A nanobody against a Glycomyces AbiEii/AbiGii family protein

The surface this nanobody covers is made of a partly helical stretch, a loop between strands and a neighboring loop. It belongs to a Glycomyces protein of the nucleotidyl transferase AbiEii/AbiGii toxin family. All structures and binding outcomes here are computed, not measured.

Target sequence: MADARRMTHDGAQLIGLVWRLVREGVFNRDDFVITGSARMLATGHRRRLSDIDIVARGETWRRTVELVRFGQGYTERTAISGAKVVRLCEGMVEVCDHWFMPESDTDELIDRADDIEGLRYMSLQDLKAYKEHLDRPKDRIDLALLERRTRPAAATLPTCALPERGNQLVGV

Starting nanobody: DVQLQESGGGLVQAGGSLRLSCAASGSSLTFYNVGWWRQAPGKEREFVARIKRDGKITLADSVKGRFTISIDSAENTLALQMNRLKPEDTAVYYCFAVYDDFYWGQGTQVTVSS

The predicted pose of the binder on its target:
């Protein structure tokens, strides 16, 4: 079972990879959403994950697929639904063009996402819905954690850290 | 680990009924959330129905009122009763079981002719 041996990574590292992909022009912030348990990095209920899951559309999705053609990523099929995904950044970033939940729509998922420190994260409603749907022991743990109050971790995650000068070079 | 084997697929006319069965071995289905997904030609797999360990049932909107899902704990089998079948129900139907990991059967073909 290849996934059973997956290492976990600090949430700040994983979000930093997403920001790198934005800075490099692979990801357009309007065209993707951070999905899955990574939403709990922003709420402060989790600090480490094995990877970060992205649902992307439009140019972001097309550029992700192109990276595979140039040997800068690979494809695989997910266990949860058999969906084709692209893995980037040594497998730490997973990108798909749709979410696995019944009747999910990519545009709606992205459009109703929460903007937290410059990145779109899956809404809490969508997060809870999929965990209730899957209902694995780890999903039940996460749902219980979400009922607890905690310090927002978003203040400790990387933000849009484009270089700033007194004369502004930052595109936000 | 649980092993799953589907049966009961076949050709049926629109408006007809079909019953799929999923036999489990290696573990009891009562330890898992269990259900069915399907994949039509040229499409991604889509959710059909699920029974949670606590007995809660969820059906996709497209099959509500027509499909019924059930477990026979004594026989360690999962069933999908499909009534009022439509050509749009044509797909390979997969049984699944979930605890920590996902387990899938090999699928059974259902073809609904008009």
């Amino acid at each position: 079972m290849a996934d059973a041996r997956r290492m976990t990574h600090d949430g700040a590292q994983l979000i930093g990879l997403v920001w790198r992909l934005v800075r490099e022009g692979v990801f357009n912030r309007d065209d993707f959403v951070i999905t899955g348990s990574a939403r709990m990095l922003a709420t402060g209920h989790r600090r480490r994950l094995s990877d970060i899951d992205i649902v992307a559309r439009g140019e972001t999705w097309r550029r992700t697929v192109e990276l595979v053609r140039f040997g800068q990523g690979y494809t695989e099929r997910t266990a949860i639904s058999g969906a084709k995904v692209v893995r980037l950044c040594e497998g730490m970033v997973e990108v798909c063009d749709h979410w696995f939940m019944p009747e999910s729509d990519t545009d709606e998922l992205i459009d109703r996402a929460d903007d937290i420190e410059g990145l779109r994260y899956m809404s809490l409603q969508d997060l809870k819905a999929y965990k209730e749907h899957l209902d694995r022991p780890k999903d039940r743990i996460d749902l219980a954690l979400l009922e607890r109050r905690t310090r927002p971790a978003a203040a400790t995650l990387p933000t849009c850290a484009l270089p700033e000068r007194g004369n502004q070079l930052v595109g936000v | 680990d649980v092993q799953l084997q589907e049966s009961g697929g076949g050709l049926v006319q629109a408006g007809g009924s079909l019953r799929l069965s999923c036999a489990a071995s290696g573990s009891s289905l009562t330890f898992y959330n269990v259900g069915w997904w399907r994949q039509a030609p040229g499409k991604e797999r889509e959710f059909v129905a699920r029974i949670k360990r606590d007995g809660k049932i969820t059906l996709a909107d497209s099959v509500k009122g027509r499909f019924t899902i059930s477990i026979d704990s004594a026989e360690n089998t999962l069933a999908l009763q499909m009534n009022r079948l439509k050509p749009e129900d044509t797909a390979v139907y997969y049984c699944f079981a979930v605890y920590d990991d996902f387990y899938w059967g090999q699928g059974t073909q259902v073809t609904v002719s008009s």

Numbering runs sequentially along each chain, without an antibody scheme. The binder's CDR loops meet the target from Glu132 to Pro137, and CDR3 also reaches target Ala79 and Ile80. Its framework covers target Ser81, His98, Pro102 and Glu103. Each step makes substitutions in the baseline, the best binder so far.

Step 1. With p.Asn33Ser and p.Arg53Ile in place, predicted binding is much weaker than for the baseline. Binder Asn33, in CDR1, hydrogen-bonds to the backbone of target Leu134, while Arg53, in CDR2, forms a salt bridge and a backbone hydrogen bond with target Asp135. Serine is shorter and isoleucine is nonpolar, so either could be responsible. The variant has no reliable pose, leaving its contacts unknown.

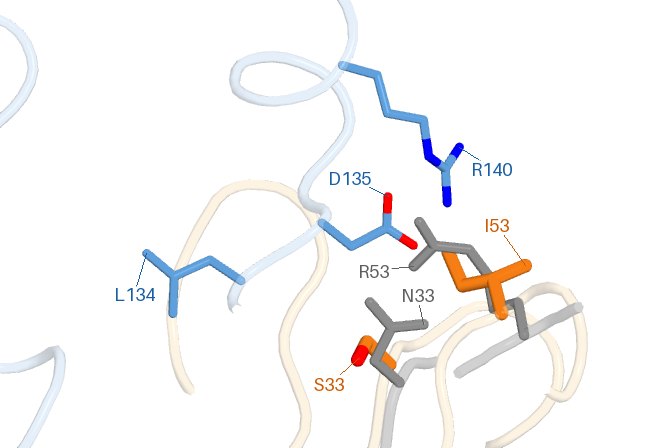
Substitutions p.Arg53Ile and p.Asn33Ser, with old side chains in gray, new ones in orange, and target Leu134, Asp135 and Arg140 in blue. Only one of the repeated predictions is pictured each time, with dashes for its possible hydrogen bonds; the description keeps to bonds found in a majority of the models.

Step 2. Once p.Arg50Ser and p.Phe102Ile are made, binding is expected to fall sharply. In the baseline, CDR2 Arg50 lies against target His133 and hydrogen-bonds to it, and CDR3 Phe102 rests on target Ala79, Ile80 and Leu134. The smaller replacements may leave gaps, although the variant cannot be placed with confidence.

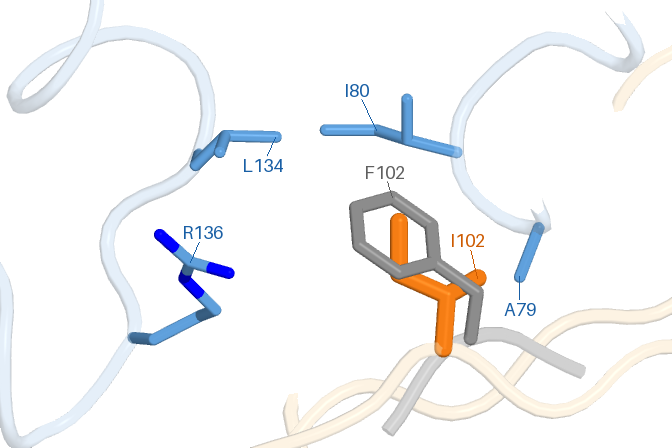
Substitution p.Phe102Ile beside target Ala79, Ile80, Leu134 and Arg136.

Step 3. The variant with p.Arg50Asp and p.Asp100Asn shows a large loss in predicted affinity. A short acid replaces the long, positive side chain facing target His133, whereas CDR3 Asp100 only grazes target Arg136 and Pro137. Position 50 is the likelier cause, but there is no dependable pose to check.

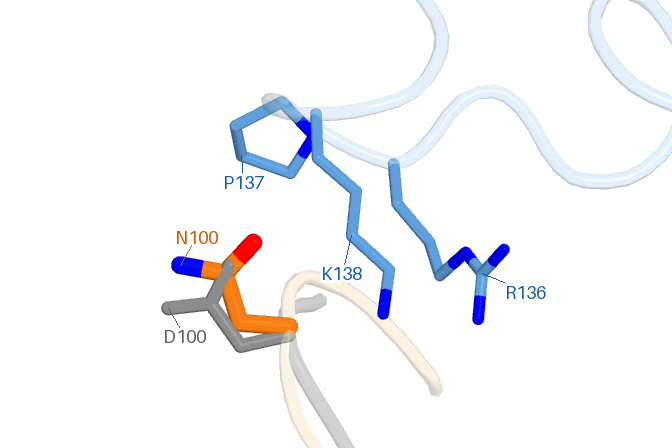
Substitution p.Asp100Asn, overlaid on the baseline pose, near target Arg136, Pro137 and Lys138.

Step 4. With p.Asn33Asp and p.Asp100Gly in place, modelled binding is far weaker. Aspartate cannot donate a hydrogen bond as Asn33 may to the backbone of target Leu134, and glycine could loosen CDR3. Both ideas are inferences, since the variant's placement is uncertain.

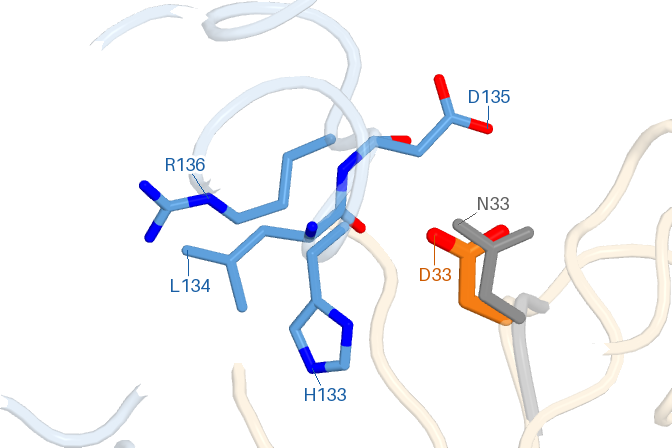
Substitution p.Asn33Asp, overlaid on the baseline pose, with target His133 through Arg136.

Step 5. Once p.Tyr99Trp is made, binding is expected to decrease. CDR3 Tyr99 lies against target Pro137, a common pairing of aromatic ring and proline. Tryptophan is also aromatic but yields no trustworthy pose, which suggests that its larger ring fits less well.

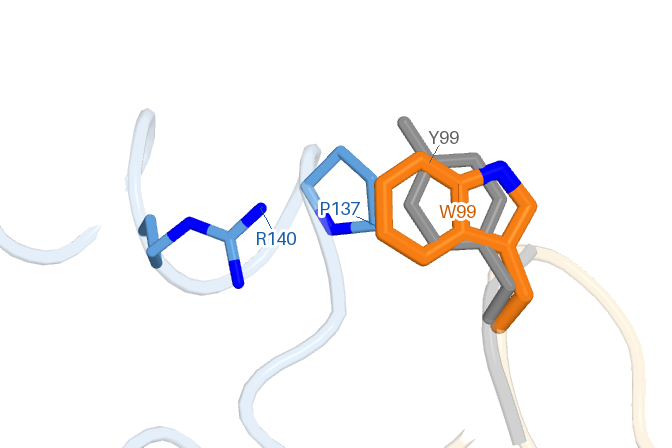
Substitution p.Tyr99Trp beside target Pro137 and Arg140.

Step 6. The variant with p.Arg50Gln and p.Asp101Arg shows a loss in computed affinity. Glutamine offers target His133 a shorter, neutral partner, and the charge reverses at CDR3 position 101, which only brushes target Met1. No convincing pose emerges to explain the result, and the starting design remains the baseline.

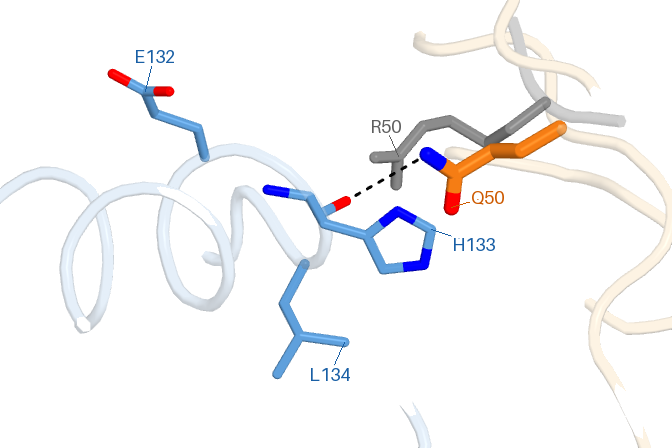
Substitution p.Arg50Gln with target Glu132, His133 and Leu134.

Step 7. With p.Val98Leu and p.Asp100Glu in place, predicted binding is stronger than for the baseline. In CDR3, Val98 contacts target Arg136, and Leu98 keeps that contact while reaching target Leu134. Glu100 settles against target Pro137, which aspartate only grazed. Each side chain gains a carbon and keeps its character, so extra reach plausibly improves packing. Neither can be credited alone, and both are carried forward.

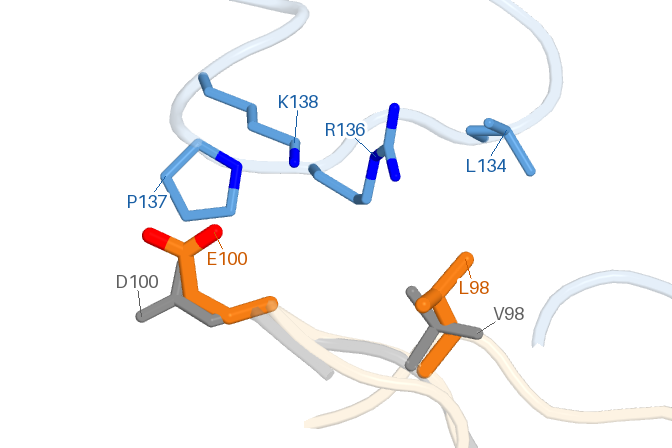
Substitutions p.Val98Leu and p.Asp100Glu with target Leu134, Arg136, Pro137 and Lys138.

Step 8. Once p.Tyr99Ala and p.Glu100Pro are made, binding is expected to drop far below the new baseline. Both outgoing residues lean on target Pro137. Alanine removes the ring and proline restricts the backbone, and either might explain why the variant finds no clear pose.

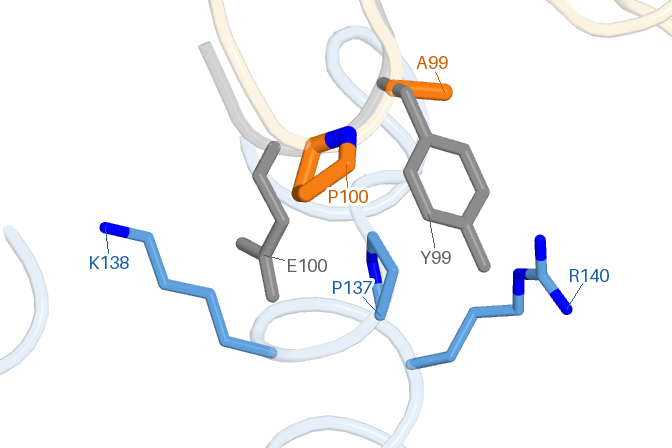
Substitutions p.Glu100Pro and p.Tyr99Ala, overlaid on the baseline pose, near target Pro137, Lys138 and Arg140.

Step 9. Variant p.Phe102Met shows a gain in predicted affinity. Methionine retains the contacts with target Ala79 and Ile80 but gives up target Leu134, and binder Trp104 now also rests on target Ser81. A flexible, nonpolar chain may let this region seat better, with binder Leu98 already covering target Leu134. Met102 joins the baseline.

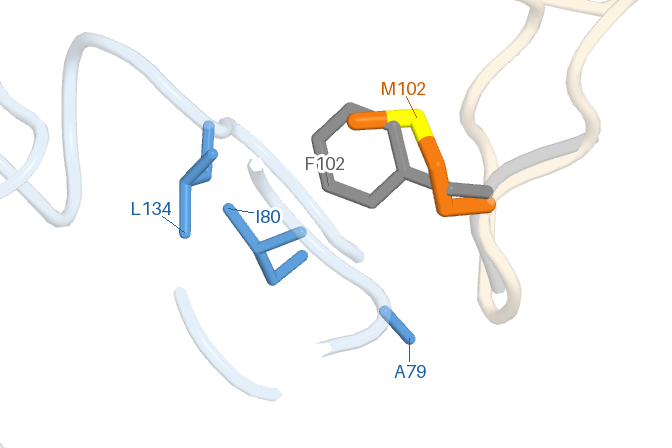
Substitution p.Phe102Met beside target Ala79, Ile80 and Leu134.

Step 10. With p.Arg53Gln and p.Asp101Trp in place, modelled binding is weaker. Arginine's salt bridge and backbone hydrogen bond to target Asp135 disappear, and Gln53 merely skims target Arg140. Binder position 101 has no lasting contact before or after. The lost bonds are the likelier cause, even though the substitution also removes a positive charge from beside target Arg140.

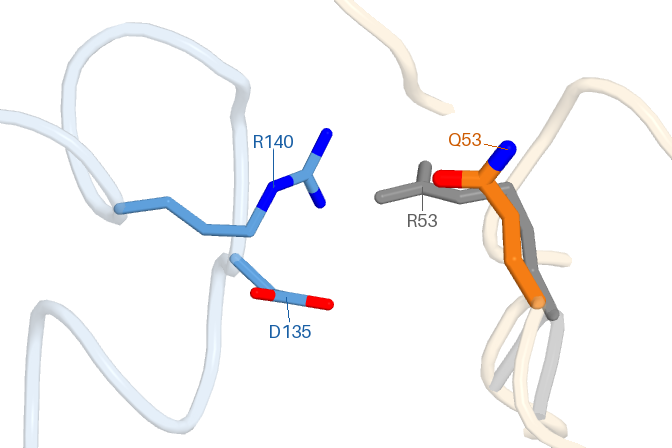
Substitution p.Arg53Gln with target Asp135 and Arg140.

Step 11. Once p.Asn33Tyr and p.Arg50Val are made, binding is expected to decrease greatly. Tyrosine may crowd the backbone of target Leu134, where asparagine bonds, and valine may fall short of target His133. The modelled complex is too uncertain to confirm either.

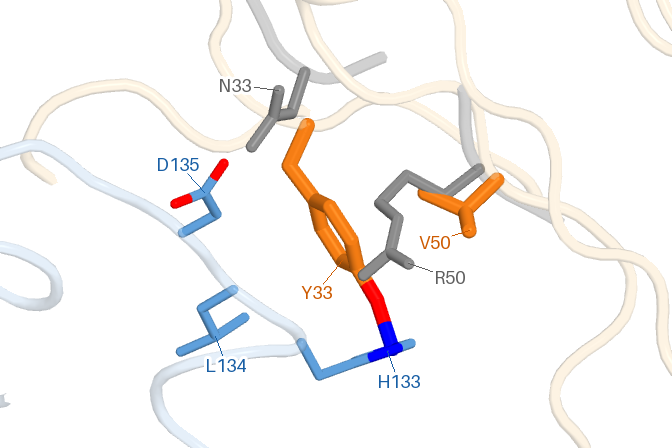
Substitutions p.Asn33Tyr and p.Arg50Val with target His133, Leu134 and Asp135.

Step 12. The variant with p.Arg50Ser and p.Lys52Asp shows a large loss in computed affinity. CDR2 Lys52 hydrogen-bonds to the backbone of target Glu132 and lies along target Asp135. Those acids could repel an aspartate, while serine again offers target His133 little surface. The variant has no reliable placement.

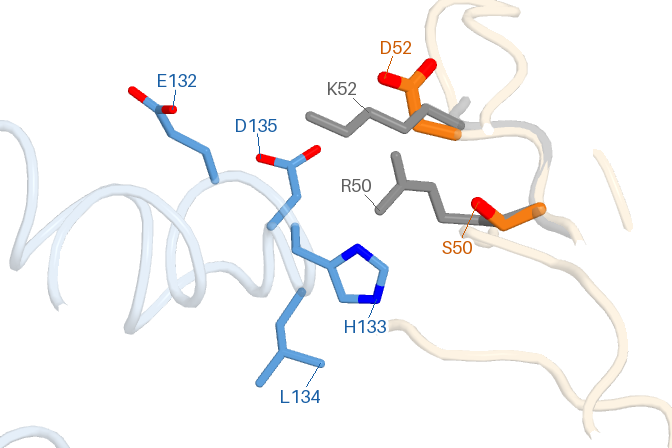
Substitutions p.Lys52Asp and p.Arg50Ser, overlaid on the baseline pose, with target Glu132 through Asp135.

Step 13. With p.Arg50Trp and p.Leu98Tyr in place, predicted binding is much weaker. Bulky rings replace the arginine against target His133 and the leucine against target Leu134 and Arg136. Crowding is a reasonable guess, though no firm pose shows it.

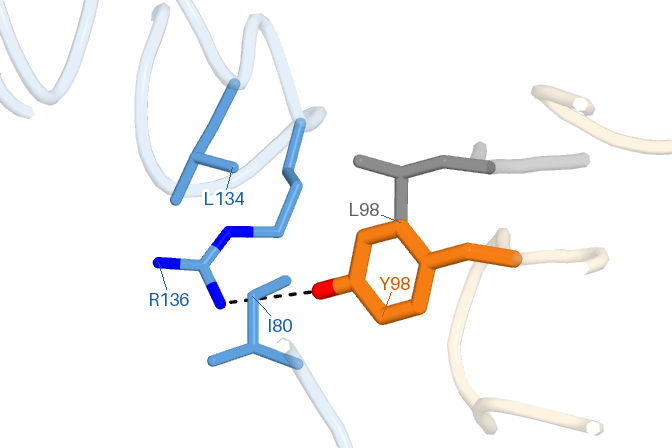
Substitution p.Leu98Tyr among target Ile80, Leu134 and Arg136.

Step 14. Once p.Leu29Ile and p.Arg50His are made, binding is expected to increase. His50 stays against target His133 without arginine's hydrogen bonds, so those bonds appear dispensable. Framework Asp61 also gains a backbone hydrogen bond to target Glu103. A compact ring may suit the site, but CDR1 position 29 could contribute indirectly, despite having no steady target contact as either residue. Both substitutions enter the baseline.

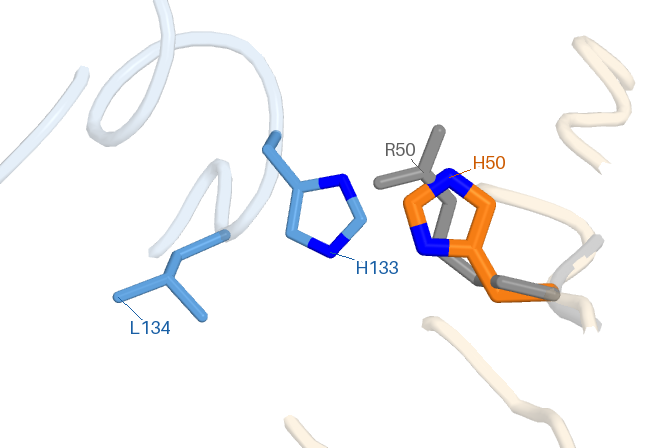
Substitution p.Arg50His beside target His133 and Leu134.

Step 15. The variant with p.Leu98Ile and p.Met102Phe shows a large loss in predicted affinity. Ile98 keeps target Arg136 but loses target Leu134. Phe102 adds target Leu134 and Arg136 to methionine's contacts, and binder Asn33 gains a hydrogen bond to the backbone of target Asp135. The contacts alone therefore explain the loss poorly. Step 9 suggests that phenylalanine bears some of the cost, and isoleucine's branching near the backbone may add to it.

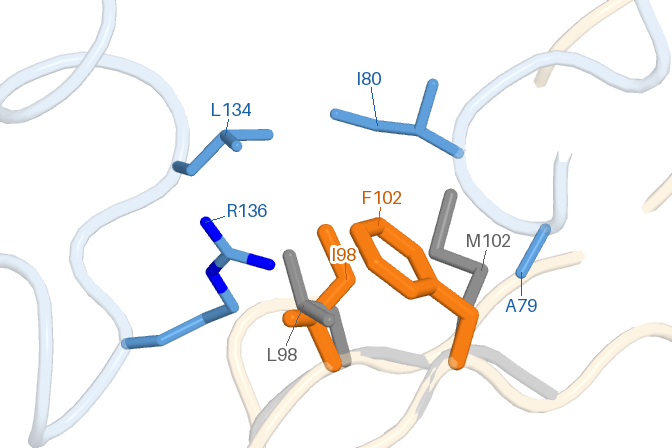
Substitutions p.Met102Phe and p.Leu98Ile with target Ala79, Ile80, Leu134 and Arg136.

Step 16. With p.Met102His in place, modelled binding is weaker than for the baseline. Histidine touches target Ala79 and Ile80 just as methionine does, so the difference may lie in setting a rigid, polar ring against nonpolar partners. Met102 stays.

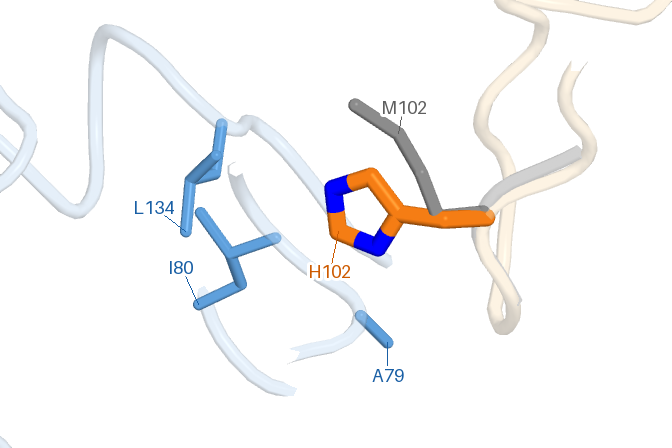
Substitution p.Met102His beside target Ala79, Ile80 and Leu134.

The best design overall comes from step 14 and carries p.Leu29Ile, p.Arg50His, p.Val98Leu, p.Asp100Glu and p.Phe102Met. It is predicted to bind far better than the starting nanobody, with a confidently modelled interface.

Final sequence: DVQLQESGGGLVQAGGSLRLSCAASGSSITFYNVGWWRQAPGKEREFVAHIKRDGKITLADSVKGRFTISIDSAENTLALQMNRLKPEDTAVYYCFALYEDMYWGQGTQVTVSS

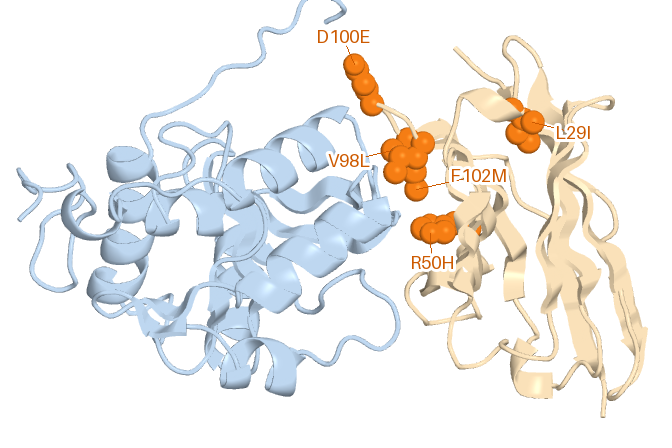
The whole final complex, with the target in pale blue, the binder in pale orange and side chains that differ from the start as orange spheres.

Against this target, the predictions favor closely fitted packing in CDR3. That means leucine at 98 against target Leu134 and Arg136, tyrosine at 99 and glutamate at 100 against target Pro137, and flexible, nonpolar methionine at 102 against target Ala79 and Ile80. In the other loops, they favor histidine at 50 against target His133, with Asn33 and Lys52 supplying hydrogen bonds to the target backbone. Binder Arg53 seems worth keeping, although it is not among the final design's interface contacts. Framework Trp37, Glu44, Phe47, Asp61 and Trp104 complete the interface, and alternatives to them are untested.

The predictions argue most directly against tryptophan at binder position 99 and phenylalanine or histidine at 102. The other preferences rest on paired substitutions and are less certain. They suggest avoiding small or very bulky residues, or glutamine, at 50, acids at 33, 50 or 52, isoleucine or tyrosine at 98, alanine at 99, and glycine or proline at 100.